# Exploring an antibody's interface with a MoaD/ThiS family protein

The target was a MoaD/ThiS family protein from Actinomycetes, possibly one domain of it: MATVTFVEETASGVRGEGRLVELAGERVTVEELIRRRVFLTPSESPARRPAQAPAESPEAQAEAALRAFAGNGLLVLVGDRQVTELDEEVELSAGTEVTFLRLVPLVGG

The starting Fv, with heavy (HC) and light (LC) chains each numbered sequentially: VH: QVQLQESGPGLVKPSQTLSLTCSFSGFSLSSSSEFVGWIRQPSGKGLEWLAHIHYDDVTDYNPSLKSRLTISKDTSKNQVSLKITSVTAADTAVYFCAHMDYDGRLKAYWGQGTLVTVSS VL: DIQMTQSTSSLSASVGDRVTITCRASQSVLKVLNWYQQKPGKAVKLLIYYASSLQSGVPSRFSGSGSGTDYTLTISSLQQEDFATYFCQQALRIPYTFGQGTKLEIK

Backbone model:
Amino acid sequence: MATVTFVEETASGVRGEGRLVELAGERVTVEELIRRRVFLTPSESPARRPAQAPAESPEAQAEAALRAFAGNGLLVLVGDRQVTELDEEVELSAGTEVTFLRLVPLVGG
Amino acid sequence: QVQLQESGPGLVKPSQTLSLTCSFSGFSLSSSSEFVGWIRQPSGKGLEWLAHIHYDDVTDYNPSLKSRLTISKDTSKNQVSLKITSVTAADTAVYFCAHMDYDGRLKAYWGQGTLVTVSS
Amino acid sequence: DIQMTQSTSSLSASVGDRVTITCRASQSVLKVLNWYQQKPGKAVKLLIYYASSLQSGVPSRFSGSGSGTDYTLTISSLQQEDFATYFCQQALRIPYTFGQGTKLEIK
């Protein structure tokens, strides 16, 4: 079990406040990080913008984020290191910061 | 096949509002991985990104022009529109719209552009 | 704003030549760097995204490389249809910014 911080950042340079996230293990794949981002608890979810009813299920949102990552529309940083492969395993320790840099307006996170 | 076509007034007087329309086909602007944006090119100069809009009406604007720009969409007509208020001669340019989609890889398609001249 | 500089505004070359066009960013763009081709009266065409990834349908004689602040577009053997203006663009930070272009002309 590892507690890490998920941070959302946009192309405008806006960084969200960090959200504490508890992961099942200390070694996870980049894919697991992206999926976990989508399924965060409601108390840790940012308000949607604009206020529109989403049509996509959480699973569809996860698949969209994974496809955006493959197209480099979503970048993932673990600490200061950019990770570029979905199947790459990363070691996480308490206090590790995972940054999701969105080049497209992905739902969730 | 993705296609985009810009239309605009051709000639606009200073201080007026410039209105541009991008009519598109081959996509529906319904995915969180895609957007439609506007880019302009003044004569003999480089390209300048203006704004883009996403499926859920999230917008981003070039900060240097933000107070004068409005981008909107009408998905029932497959159109994206741009308005630029208080135009001057510096707004004379060829205006392009473009579709970008990061689904699995980046796909990008531009229209052919439409010239707008700001002149009294 | 991230400034993109293409140090060469015009370049003369012959069919069959190897050509390299350079682009420098004022700060690192994490390889979020695109190359476009522009011909008069035609839609702008994406050639390379993410510094080195080739867009579908683009001939393999085009390639891109670079990291951090320094990026290059290479055409390994020029063809007649390659005479055009080439722009780099960073897509990491709003406002997205372009280099001023490099016009490739027939020698």

Every structure and binding outcome described here was predicted by computation, and none was measured.

## The HC CDR3 loop and the LC contacts

The first design changed HC G to Q at position 104 and LC L to V at position 30. HC G104 had formed a backbone-to-backbone hydrogen bond with target R67, while LC L30, in CDR1, grazed target L75 and Q82. Predicted affinity was far lower, and the starting antibody remained the parent. No reliable binding pose emerged, and neither mutation could be blamed individually.

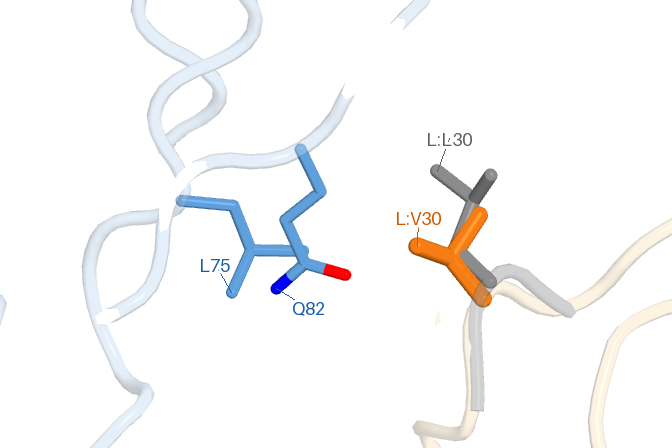
LC L to V at position 30 beside target L75 and Q82, with the old side chain gray, the new one orange and the target blue. These views use one predicted model apiece and draw its polar contacts as dashes; only those that persist from model to model count as bonds in the text.

The second design changed LC I to N at position 94, in CDR3. The isoleucine had rested against target A11 and S12, its backbone hydrogen-bonded to that of A11. This mutation was predicted to destabilize the complex severely. It gave no convincing pose. Since asparagine could offer the same backbone bond, the loss of nonpolar packing was the likelier cause.

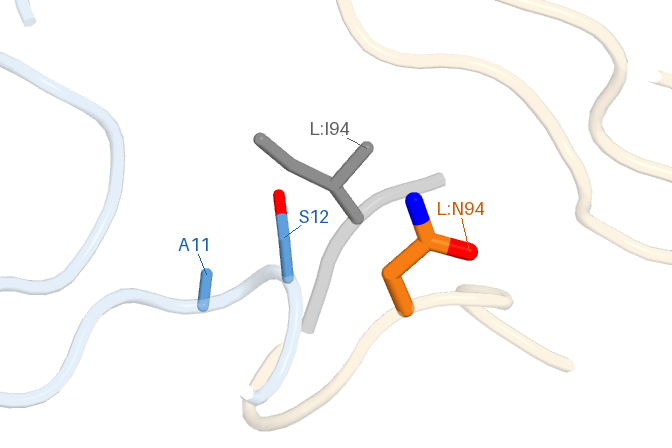
LC I to N at position 94, with target A11 and S12.

Next came LC Y to S at position 50 and LC R to N at position 93. Y50, in CDR2, had lain against target N72 and hydrogen-bonded to target Q82. R93 had made a salt bridge to target E9 and a hydrogen bond to the backbone of target T10. Predicted affinity was essentially unchanged, and the parent was kept. The serine contacted and hydrogen-bonded to target N72, while the asparagine only brushed target A11. The new bond may have offset the losses, or the old contacts may have contributed little.

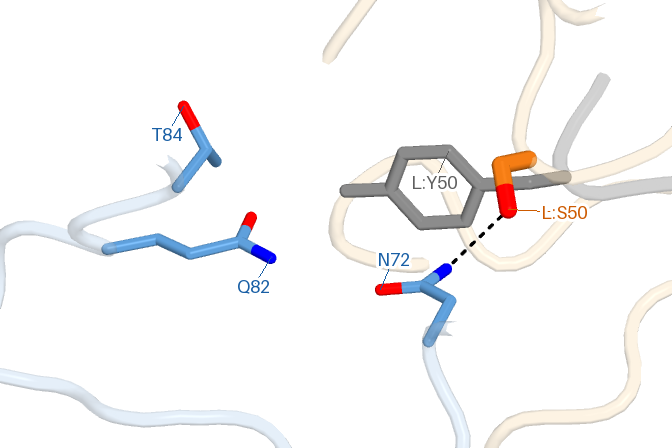
LC Y to S at position 50, with target N72, Q82 and T84.

The fourth design combined HC V to I at position 58, a CDR2 site without steady target contact, with HC G to E at position 104, the backbone partner of target R67. The pair was predicted to be highly damaging. Glutamate might have seemed a natural match for arginine, but no dependable pose supported such a salt bridge.

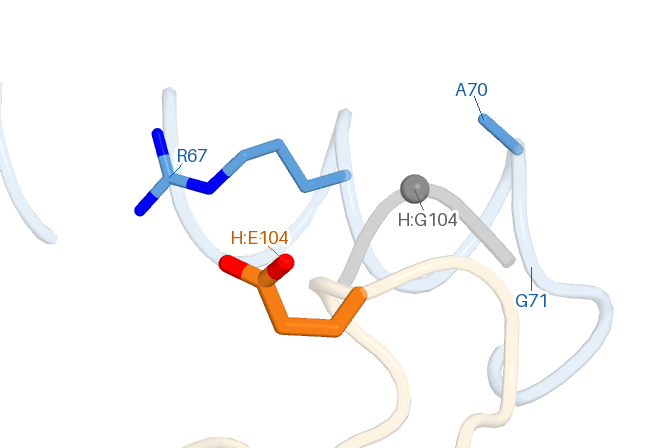
HC G to E at position 104, overlaid on the parent's pose, with target R67, A70 and G71.

Another design changed LC Y to N at position 49, a framework site that skimmed target N72, and LC R to P at position 93, the partner of target E9 and T10. Predicted affinity was lower. The binding geometry was unresolved. Proline may have distorted CDR3, or removing the aromatic ring may have left nearby loops less supported.

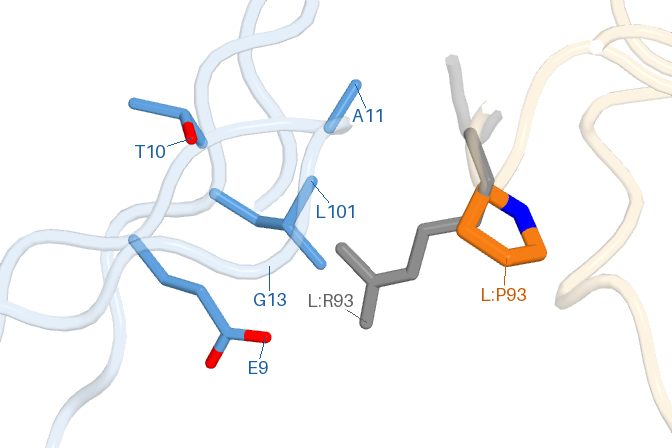
LC R to P at position 93, with target E9, T10, A11, G13 and L101.

## Around target L103 and the neighboring surface

The sixth design changed LC A to L at position 91, where alanine had lightly touched target L103. The mutation was predicted to be tolerated, without clear gain, and was not carried forward. Leucine made the same faint contact. Elsewhere, LC R93 gained packing against target E9 and HC Y102 lost it against target N72, changes that may have cancelled out.

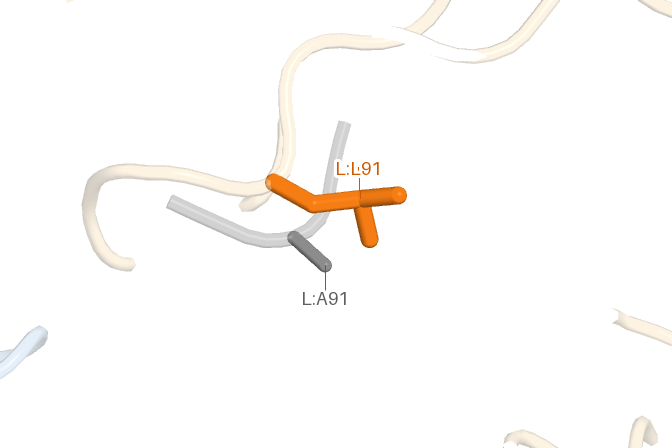
LC A to L at position 91, with no target residue near enough to draw.

HC G to W at position 104 was then paired with LC V to Y at position 32. The glycine had bonded to the backbone of target R67, and the valine, in CDR1, had sat against target L103. Together the mutations were predicted to destabilize the complex greatly. No trustworthy pose was found, and either large ring could have crowded the interface.

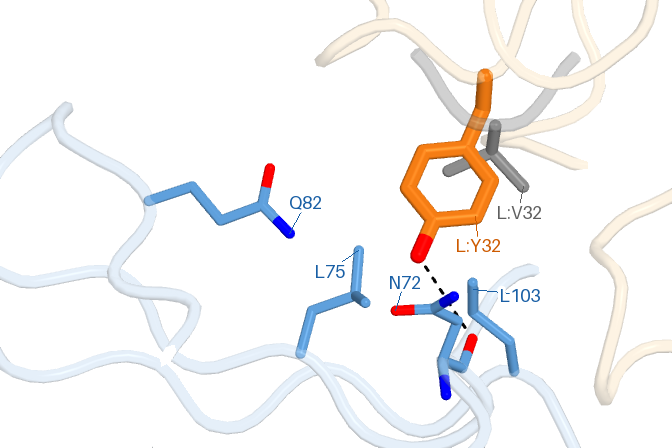
LC V to Y at position 32, with target N72, L75, Q82 and L103.

The eighth design changed HC G to M at position 104, beside target R67, and LC L to I at position 30, which had grazed target L75 and Q82. Predicted affinity fell far below the parent's, and the pose was uncertain. Polar, acidic, aromatic and flexible nonpolar replacements for HC G104 had now fared alike, suggesting a need for glycine's small size or backbone freedom. Each, however, had come with a second mutation.

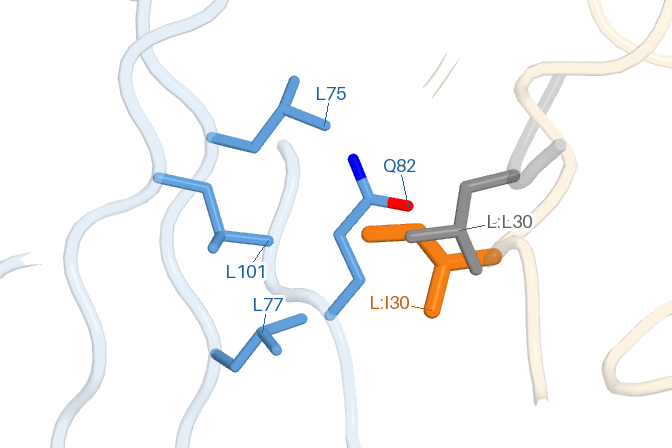
LC L to I at position 30, with target L75, L77, Q82 and L101.

A single mutation followed, LC V to W at position 32, replacing the valine that met target L103. It was predicted to be severely damaging. No clear pose remained. Tryptophan is hydrophobic but much larger than valine, so the site probably lacked room, which also fitted the earlier tyrosine result.

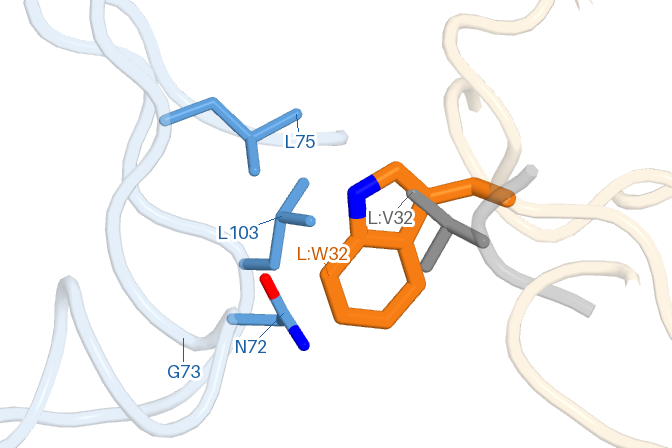
LC V to W at position 32, with target N72, G73, L75 and L103.

The tenth design changed HC F to P at position 35 and HC L to I at position 106. F35, in CDR1, had no lasting target contact, and L106, in CDR3, just reached target G71. Predicted affinity was much lower. There was no reliable pose, and the parent's contacts did not explain the loss. Proline or the beta-branched isoleucine may have disturbed the antibody's own structure.

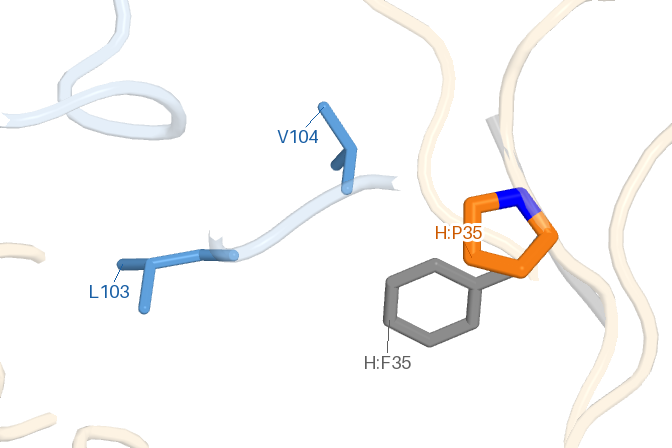
HC F to P at position 35, overlaid on the parent's pose, with target L103 and V104.

## LC CDR1 and CDR3 near target A11 and L75

The next design changed LC Y to F at position 96, removing the hydroxyl from a ring that brushed target A11. Predicted affinity stayed about level, so the parent was retained. The pose shifted, with phenylalanine settling against target A11 and V104, and LC L30 against target L77. This extra packing brought no evident benefit.

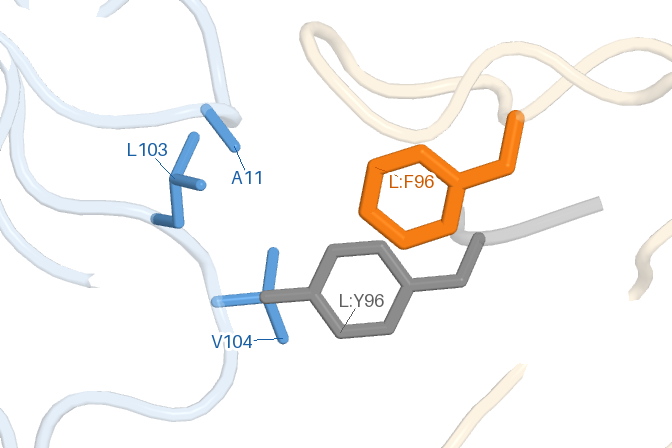
LC Y to F at position 96, with target A11, L103 and V104.

LC L to F at position 30 came together with LC I to A at position 94. The leucine had skimmed target L75 and Q82, while the isoleucine had covered target A11 and S12 and bonded to the A11 backbone. A large destabilization of the complex was predicted, with no settled pose. Lost packing at LC position 94 would fit the asparagine result, although the phenylalanine could also have contributed.

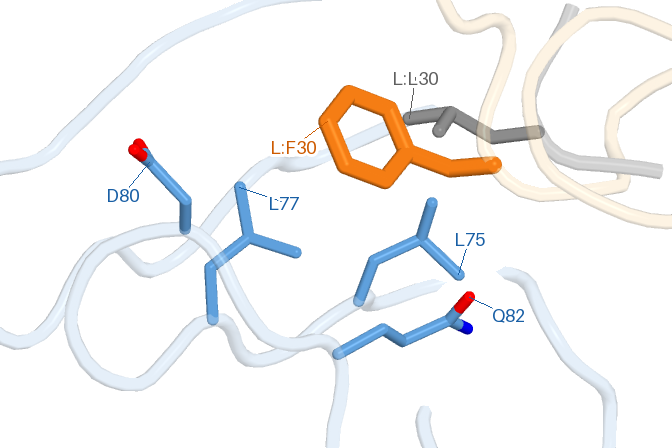
LC L to F at position 30, with target L75, L77, D80 and Q82.

The thirteenth design changed LC L to N at position 30 and LC Y to E at position 96. Both had made light contacts, the former with target L75 and Q82, the latter with target A11. The combination was predicted to be very damaging. The antibody could not be placed with confidence. Polar and charged groups may have been costly to bury against this largely nonpolar surface.

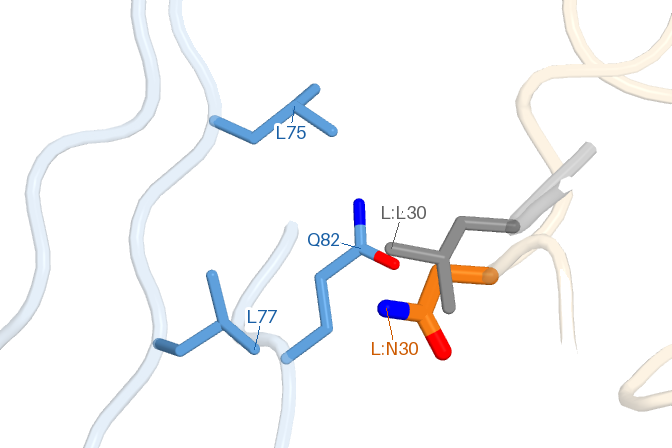
LC L to N at position 30, with target L75, L77 and Q82.

## HC CDR2 and target P105

Still built on the starting antibody, the next design changed HC H to F at position 54 and HC D to E at position 60. The histidine had leaned on target P105, and the aspartate had no consistent target contact. Predicted affinity was higher, and this design became the parent. Phenylalanine packed against both target V104 and P105, while glutamate just reached target A11. A nonpolar ring plausibly suited this hydrophobic patch better than histidine, but neither mutation was tested alone.

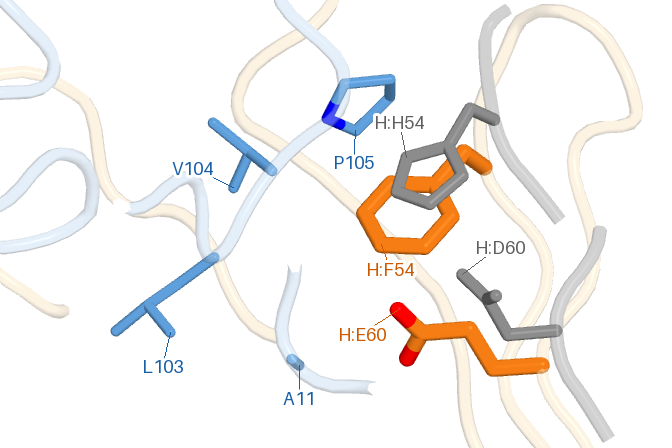
HC H to F at position 54 and D to E at position 60, with target A11, L103, V104 and P105.

On this new parent, HC F to Y at position 54 added a hydroxyl to the ring touching target V104 and P105. The mutation was predicted to destabilize the complex and was dropped. Tyrosine retained only the P105 contact, and HC G104 lost its backbone bond to target R67. Like the histidine comparison, this suggested a preference for a wholly nonpolar ring.

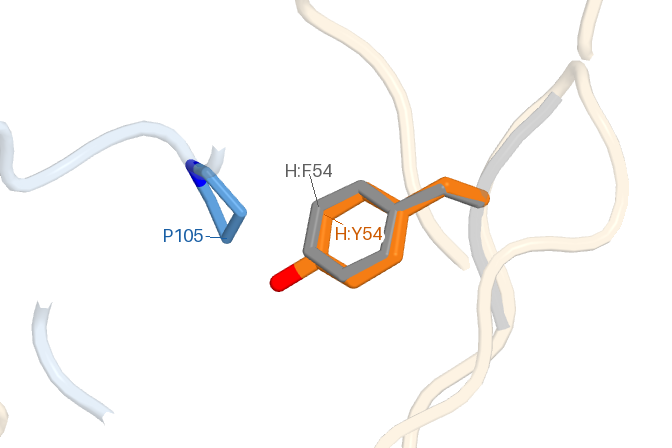
HC F to Y at position 54 beside target P105, with the parent overlaid on the new pose.

## The LC facing target E9, L75 and L103

The sixteenth design changed LC L to Y at position 30 and LC R to F at position 93. In this parent, the leucine packed against target L75, and the arginine still bonded to target E9 and T10. Predicted affinity was lower, so the parent stayed. Tyrosine lay against target L77 and Q82, and phenylalanine against target E9, A11, G13 and L101. HC Y102 gained packing and a hydrogen bond at the backbone of target G71, and LC Y50 bonded to target N72. However, target R67 lost both its salt bridge to HC D103 and its bond to HC G104. The new contacts apparently did not repay the polar interactions lost across both chains.

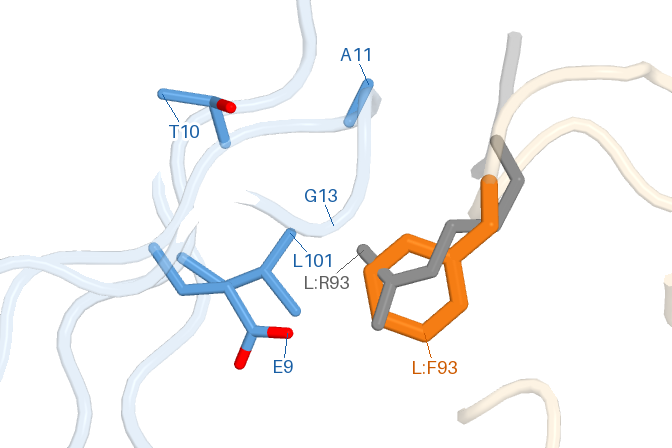
LC R to F at position 93, with target E9, T10, A11, G13 and L101.

Another design changed LC A to M at position 91, where alanine grazed target L103. This mutation was predicted to be advantageous and was carried forward. Methionine still made only slight contact with L103, while HC V58 gained packing against target P105 and HC G104 lost its backbone bond to target R67. Direct contacts did not explain the gain. Flexible methionine may have adjusted how the chains sat together in a way that branched leucine, tested on the earlier parent, had not.

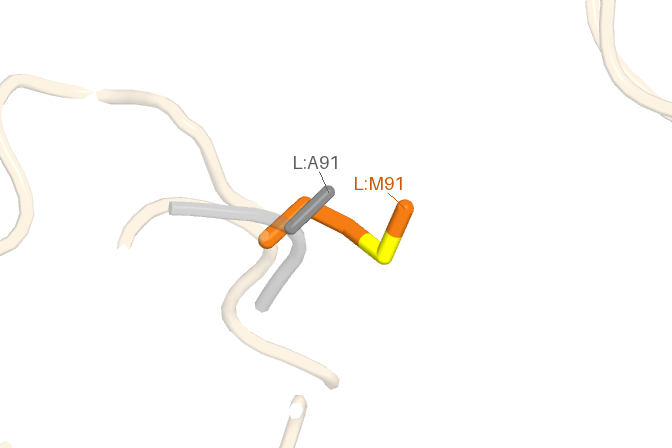
LC A to M at position 91, with no target residue near enough to draw.

## The interface as a whole

The best design carried HC H to F at position 54, HC D to E at position 60 and LC A to M at position 91: VH: QVQLQESGPGLVKPSQTLSLTCSFSGFSLSSSSEFVGWIRQPSGKGLEWLAHIFYDDVTEYNPSLKSRLTISKDTSKNQVSLKITSVTAADTAVYFCAHMDYDGRLKAYWGQGTLVTVSS VL: DIQMTQSTSSLSASVGDRVTITCRASQSVLKVLNWYQQKPGKAVKLLIYYASSLQSGVPSRFSGSGSGTDYTLTISSLQQEDFATYFCQQMLRIPYTFGQGTKLEIK

Its predicted affinity was far higher than the starting antibody's, and its interface was modelled with moderate confidence.

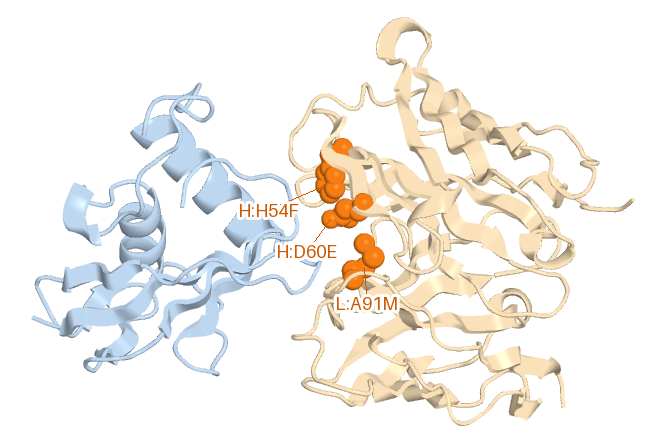
The final complex, with the target pale blue, the antibody pale orange and the mutated side chains as orange spheres.

The predictions favored well-fitted nonpolar side chains along the target stretch from L101 to P105. LC L92 met target L101, compact LC V32 met target L103, and HC F54 covered target V104 and P105, with HC V58 joining at P105. They also favored methionine at LC position 91 and isoleucine at LC position 94, against target A11 and S12. The best design kept LC L30 against target L75, LC Y96 against target A11, and HC Y102 across target N72, G73 and V104.

Around this packing, acidic HC D103 paired with target R67, basic LC R93 paired with target E9, and LC Y50 hydrogen-bonded to target Q82, although replacing the last two together with small polar residues was predicted to be tolerated. Glycine appeared preferable at HC position 104, even though its backbone bond was dispensable.

The predictions argued against a bulky ring at LC position 32, asparagine at LC position 94 and a ring hydroxyl at HC position 54. With less certainty, because the mutations came in pairs, they also disfavored replacing LC L30, placing a negative charge at LC position 96, and introducing proline at HC position 35 or LC position 93.